# A nanobody against a DUF1826 domain-containing protein

The starting design is a nanobody (VHH) whose three binding loops are modelled against a helical patch and a neighbouring loop of a DUF1826 domain-containing protein from Gammaproteobacteria. All structures and binding outcomes here are computational predictions, and none has been measured.

Target sequence: MNALAFTAFKAISRQRLSCTPEVLTDIFAPDVNLVSWQRSANPLITAYCSQLAFAMPLKRIVTAASLQTDIAAKLPDAPGKAELLADIALQCDMFSCLMDCQQLGLRLETLSKAMCPKFHTDHLVCRLVCTYLGPGTQWQGAAKEDIAQATAFAVTLLKGSGWEGNEQQAIVHRSPATNLPRVLLTLDPM

Starting nanobody: QVKLEESGGGLVQAGGSLRLSCAASGRIDSIRRSGWFRQTPGKERELVAAIRRSGRLTHYADSVKGRFTISRDNAKSTVYLQMNSLKPEDTAVYYCAARPFFPPWKYWGPGTQVTVSS

Predicted structure:
């Protein structure tokens, strides 16, 4: 047994990425603080999101059942709307099942200004983010200088300091510094 | 593989009660939602009630609210549907179903007949 075999025994990643949705269940592993389900972009959703501009974030407390009532009337009618709403509903259904909650805090934001965002941790249990347009959420990897970034459409769970046993290991993340337009979905368990 | 088996169906007079049971076996640790569907001939299956793994979060179709109660016993890996104040329109084949955190409903029982006579 050499040092490389011993190192491989300790190589369990704190961040787990996969092209299958089952990776999201790895958020329950004690030393995992981020999971990301990488997905292909839907061109209809991308095109729809490219025309969105909100002065203020769309914020609602929702269930999977209330999404049409709470959200659809507040979005412009255009091709890709139904596809966007179906994808948001899928994420609400999945996240509410994972977090064993009935209600989610939903935010949908359009962002178009350069920012100097700071790395931070969340004080809640877990947050879902998904970027439909523009650069995705960034996080610190194994080393502080290693900055990883979510791919477009990736469903990413961010384990916060409110998660029992994760108080000192919450994922450190930020919005990217960019002038490019962004459309960001955020879900919080209520 | 998850296997679901219903029991407790049968014939009952209007106004009566029945309790359905659904025993789960196999790799049940992936199940995050369980439920009961019903189907009458010529119609699509209808979700009647659903329950989350914790047992505290439930959902009911409007047609059964206040009359039906879903519950679970995790030690027995069993989900129950208590059906009270039964009406002839509740007559259907009742199916137990289960799913992981993502859709669709993946696992299904063979169904049990409930018949409510006037």

Numbering runs sequentially along each chain rather than following an antibody scheme. In the binder's CDR3, F101, F102 and P103 cover a largely hydrophobic helical surface, while R99 forms a salt bridge with target D93. In CDR1, R32 rests on target F28 and R33 on target C97. CDR2 meets the target from S96 to Q102.

Each variant is compared with the parent sequence, meaning the best design so far. All changes are in the binder.

## The helical patch and its edges

What do R32L and F101K do together? Binder R32 lies against target F28, and binder F101 against target P21, E22, L24, T25, M94 and L98.

The variant underperforms the parent sequence in silico by a wide margin. No reliable pose emerges, so its contacts are unknown. Placing a charge on a greasy surface is a plausible cost, though R32L may contribute.

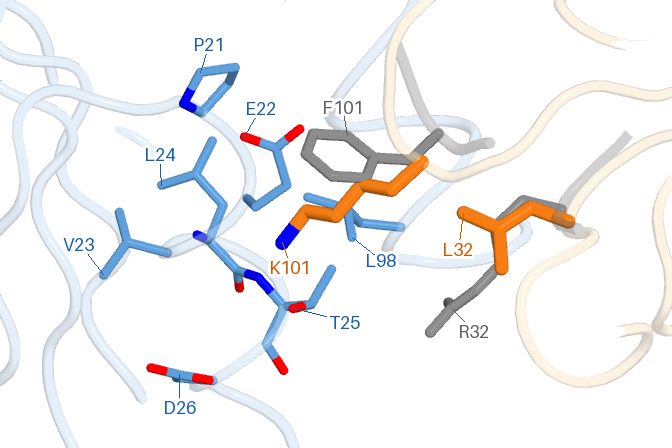
F101K and R32L, laid onto the earlier design's pose near target P21, L24, T25 and L98, with old side chains gray, new ones orange and target residues blue. Only one of the repeated predictions is pictured each time, with dashes for its possible hydrogen bonds; the description keeps to bonds found in a majority of the models.

How does the design respond to R33H with F101V? These replace the arginine on target C97 and the same phenyl ring.

It underperforms badly in silico, again without a trustworthy pose. Valine is hydrophobic but may be too short to span the patch, and histidine lacks arginine's reach and dependable charge.

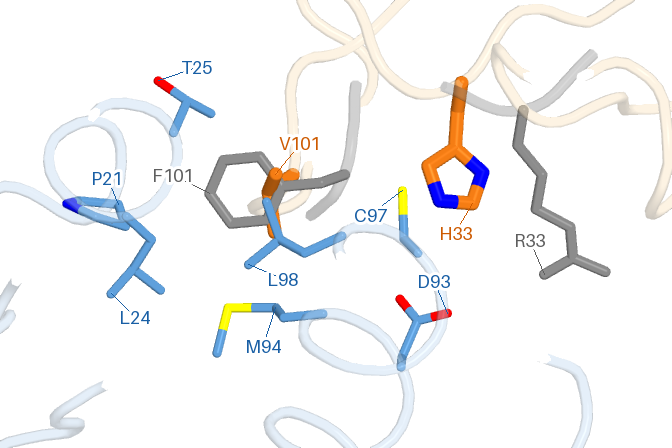
F101V and R33H near target L24, D93, M94, C97 and L98.

What about S54Y with F101N? Binder S54 hydrogen-bonds to target D100, while F101 still covers the helices.

This pair also falls far behind in silico, and its placement is uncertain. Small, polar asparagine seems a poor substitute for the ring, although the bulky tyrosine could matter too.

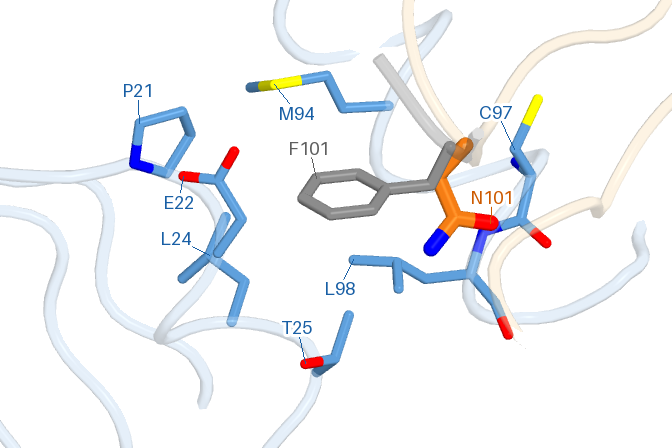
F101N, laid onto the earlier design's pose near target P21, L24, M94 and L98.

How do L57E and F101L fare? Binder L57 rests on target C101 and Q102, and F101 occupies its helical patch.

The variant underperforms in silico, so the starting design remains the parent sequence. E57 only grazes target Q102. L101 keeps target L24, M94 and L98 but misses P21, E22 and T25. Both positions cover less surface, which probably explains the decline.

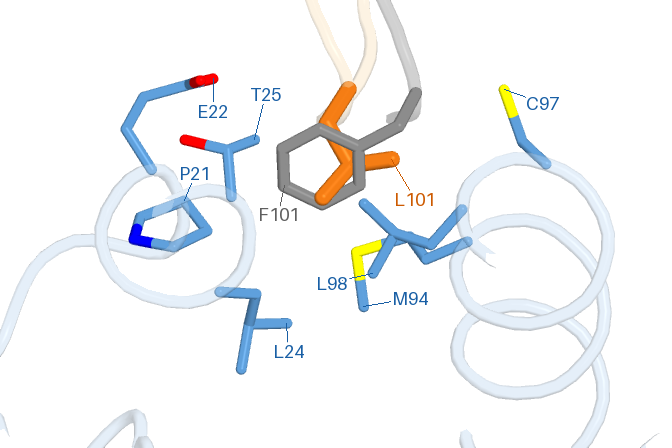
F101L among target P21, E22, L24, T25, M94 and L98.

## The target loop and the flanking contacts

What follows from R52S and S54L? Binder R52 hydrogen-bonds to target S96 and the backbones of S96 and C101, and leans on S96 and C97. Binder S54 bonds to target D100.

The variant outperforms the parent sequence in silico, and both changes are carried forward. S52 takes over the hydrogen bond to target D100, L54 lies against that residue, and binder R56 gains a bond to its backbone. The smaller side chain at 52 may let CDR2 settle around the aspartate.

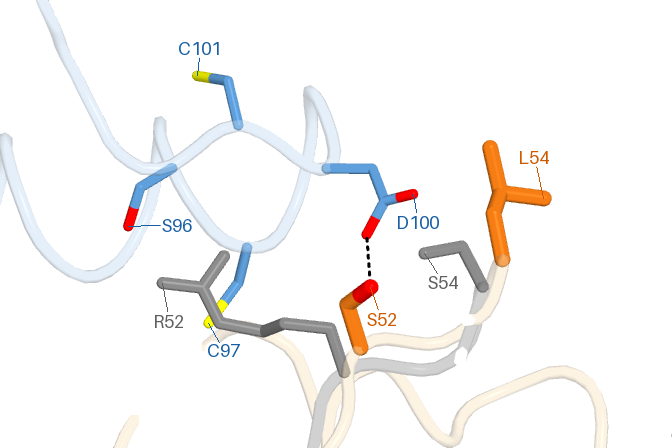
R52S and S54L beside target S96, C97, D100 and C101.

What happens with D29Y and R32M in CDR1? Binder D29 has no lasting target contact, while R32 lies on target F28.

In silico, the result underperforms heavily. Y29 brushes target T25, and M32 leaves F28 for target T25, C97 and L98. Binder F101 loses target E22, and binder P103 loses L90, suggesting that the shift disturbs CDR3.

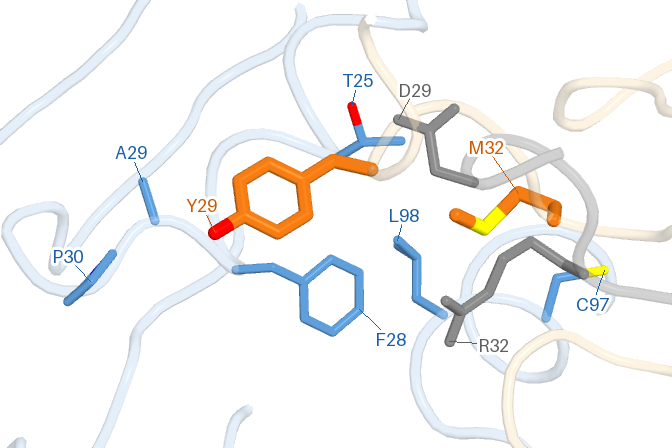
R32M and D29Y near target T25, F28, C97 and L98.

What is the effect of P100G and F102L in CDR3? Binder P100 makes no steady contact, and binder F102 now touches target P21, W37, L90 and M94.

This variant outperforms in silico and becomes the parent sequence. G100 stays off the target, while L102 retains all those partners except W37. Binder R53 and R56 now use their backbones to hydrogen-bond to target D100, and binder L57 reaches S96. Glycine's flexibility or leucine's smaller size may ease the fit, but their effects cannot be separated.

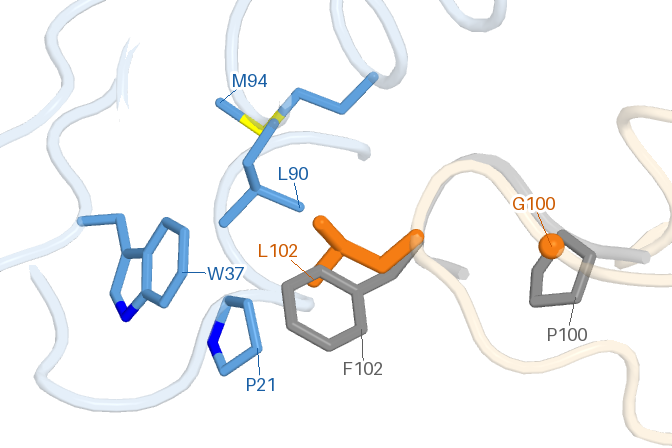
F102L and P100G near target P21, W37, L90 and M94.

How do D29Y and R32M behave in this background? As before, binder D29 has no steady partner and R32 rests on target F28.

Once more the pair strongly underperforms in silico. Y29 finds no stable contact, and M32 merely skims target T25, F28, C97 and L98. Binder L57 loses target S96 and C97, and binder T58 loses its backbone bond to Q102, so the disturbance seems to reach CDR2.

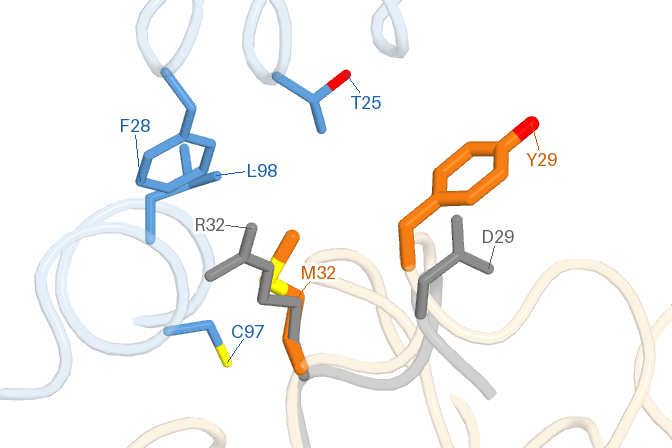
R32M and D29Y beside target T25, F28, C97 and L98.

Where do I28T and F101L lead? Binder I28 has no persistent contact, whereas F101 spans the helical patch.

The variant underperforms the parent sequence in silico. T28 also stays off the target, and L101 misses target P21 and E22. Reduced coverage is the likelier cause, though an indirect effect of I28T remains possible.

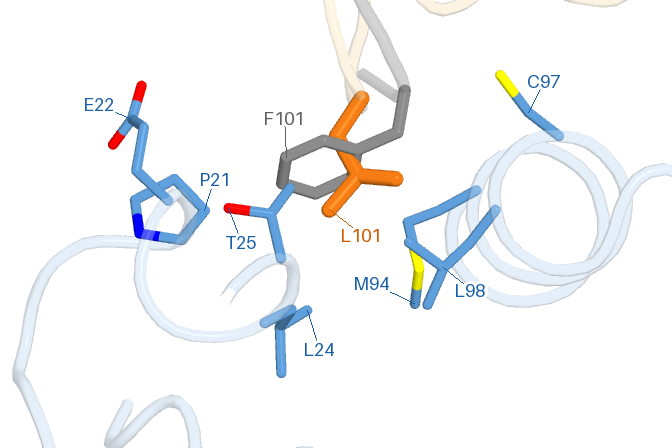
F101L near target P21, E22, L24, T25, M94 and L98.

What comes of R32F with P103H? Binder R32 touches target F28, and binder P103 touches target L90.

The combination underperforms in silico, and by a lot. F32 spreads over target T25, F28, C97 and L98, while H103 hydrogen-bonds to target E22. However, binder R33 loses the salt bridge it makes with target D93 in the parent sequence, and binder L57 leaves S96 and C97. The new contacts apparently come at the expense of more useful ones.

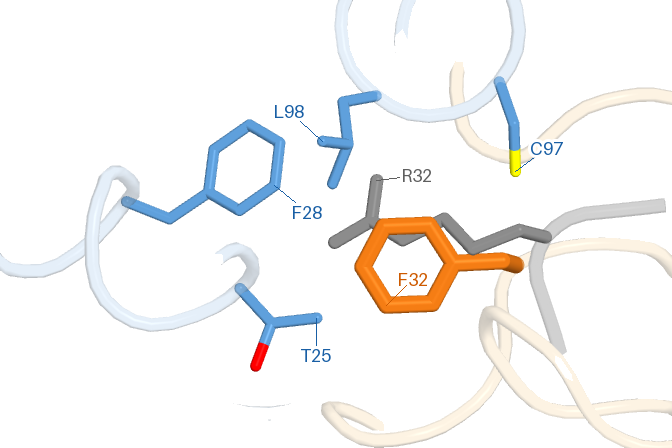
R32F against target T25, F28, C97 and L98.

## Backbone bonds, the salt bridge and the CDR3 patch

What do R53K and T58N do? The backbone of binder R53 hydrogen-bonds to target D100, and that of binder T58 to target Q102.

The variant outperforms in silico, and both changes join the parent sequence. K53 and N58 make the same backbone bonds, as one might expect when only side chains are swapped. The contacts do not explain the gain.

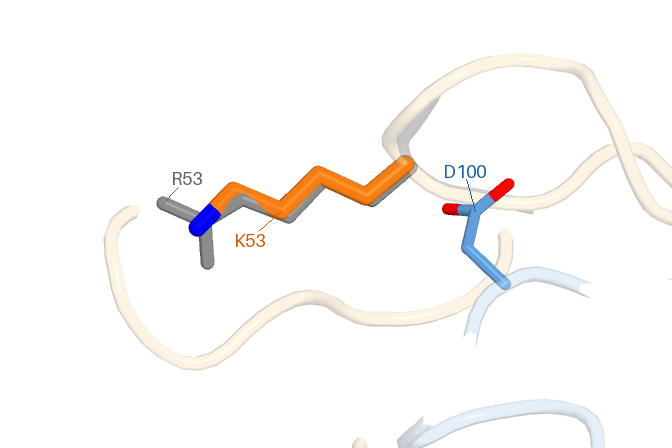
R53K beside target D100.

How about R33S with R56K? Binder R33 forms a salt bridge with target D93 and rests on C97. Binder R56 lies against target D100 and bonds to it through its own backbone.

This variant underperforms in silico. K56 preserves its predecessor's contacts, but S33 holds none, and binder L57 loses target C97. The missing salt bridge is a likely cause, since serine is short and uncharged.

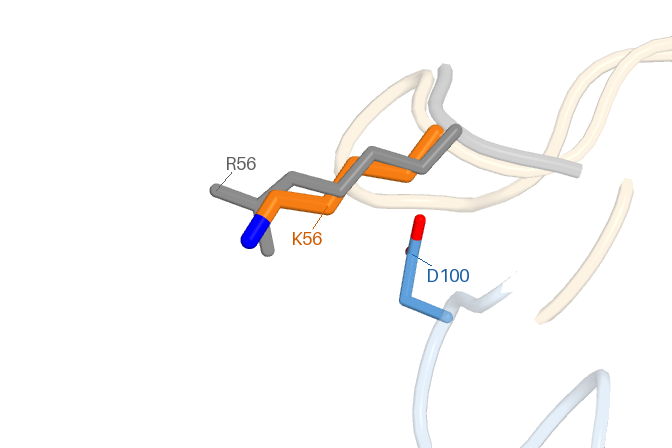
R56K beside target D100.

What results from combining D29Y and F101L? Binder D29 still lacks a steady partner, and F101 still covers the helices.

The variant underperforms sharply in silico. Y29 adds no lasting contact, L101 holds only target L24, M94 and L98, and binder R32 leaves target F28. Binder L102 reaches target W37, which seemingly cannot offset the lost coverage.

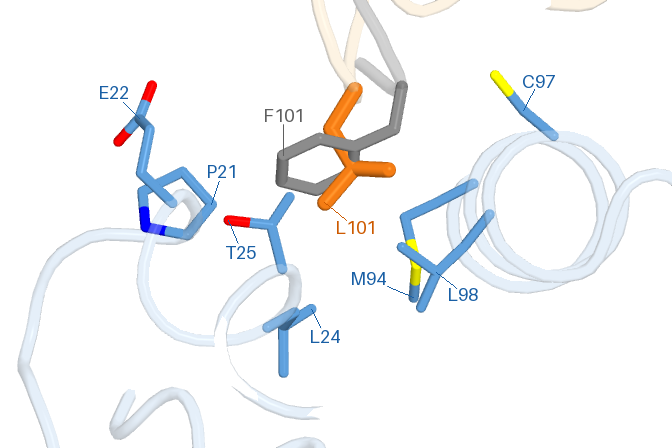
F101L beside target P21, E22, L24, T25, M94 and L98.

How do R33K and F101Y compare? Binder R33 engages target D93 and C97, and F101 sits on its usual patch.

The variant roughly matches the parent sequence in silico and is not carried forward. K33 keeps both contacts. Y101 shifts to target T25, F28, C97 and L98, while binder R32 loses F28 and binder K53 and L54 lose their backbone bonds to D100. Retaining a positive charge and an aromatic ring may be enough to balance this rearrangement.

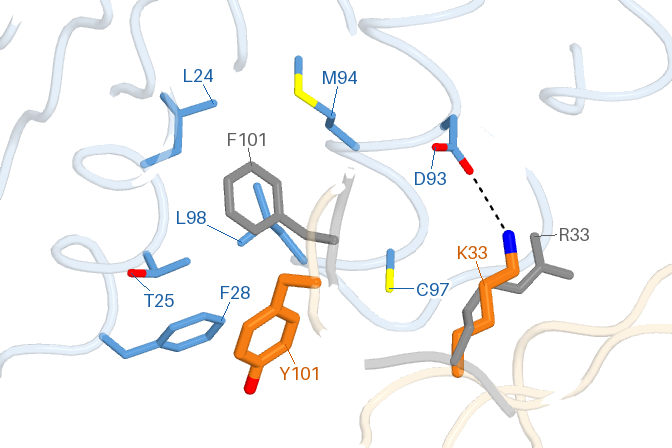
F101Y and R33K near target T25, F28, D93, C97 and L98.

What happens when F101L accompanies L102I? Binder F101 covers the helical patch, and its neighbour L102 touches target P21, L90 and M94.

In silico, this variant underperforms by a large margin. I102 keeps the same partners, but L101 shrinks to target L24, M94 and L98, and binder P103 loses L90. Isoleucine's branching near the backbone may compound the loss of the ring.

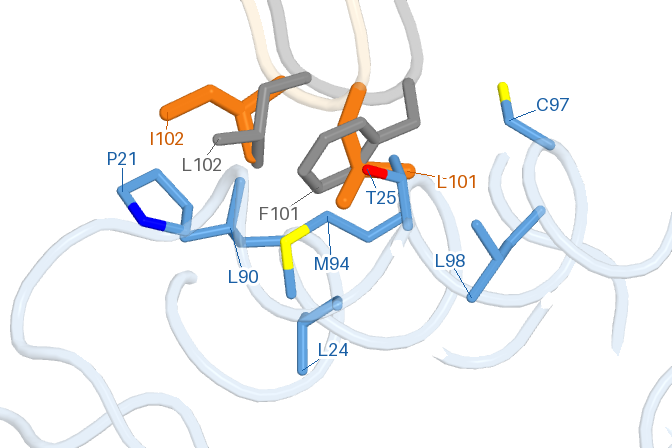
F101L and L102I near target P21, L24, L90, M94 and L98.

## What this target wants

The best design carries R52S, R53K, S54L, T58N, P100G and F102L. It far outperforms the starting design in silico, and its interface is predicted with confidence.

Final nanobody: QVKLEESGGGLVQAGGSLRLSCAASGRIDSIRRSGWFRQTPGKERELVAAISKLGRLNHYADSVKGRFTISRDNAKSTVYLQMNSLKPEDTAVYYCAARGFLPPWKYWGPGTQVTVSS

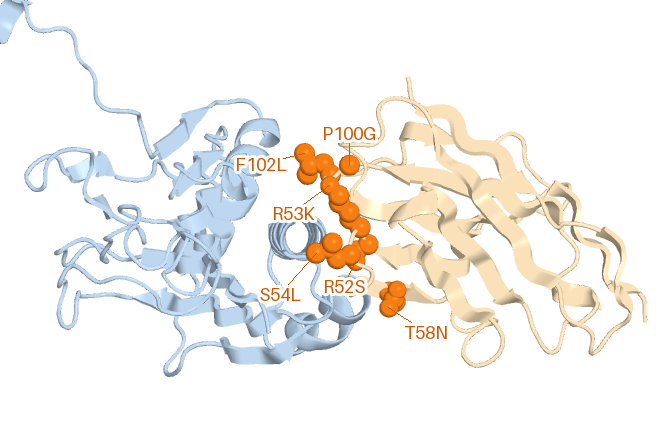
The whole final complex, with the target pale blue, the binder pale orange and side chains that differ from the start as orange spheres.

Because changes come in pairs, preferences at single positions are inferences. On the helices, the predictions favor an aromatic ring at binder 101, with phenylalanine retained and tyrosine tolerated. Beside it, they favor L102 and P103 covering target L90 and nearby hydrophobic residues, with G100 preceding the ring. Near target D93, they favor a long, positive side chain at binder 33, alongside binder R99.

At the target loop, they favor a small hydrogen-bonding residue at binder 52, with the backbone of binder 53 to 56 gathered around target D100. Leucines at binder 54 and 57 supply packing, and the backbone of N58 holds target Q102.

The predictions argue against non-aromatic residues at binder 101, against losing the charge at 33 and against glutamate at 57. Every variant that replaces binder R32 or introduces Y29 also fares much worse in silico, even where it adds contacts.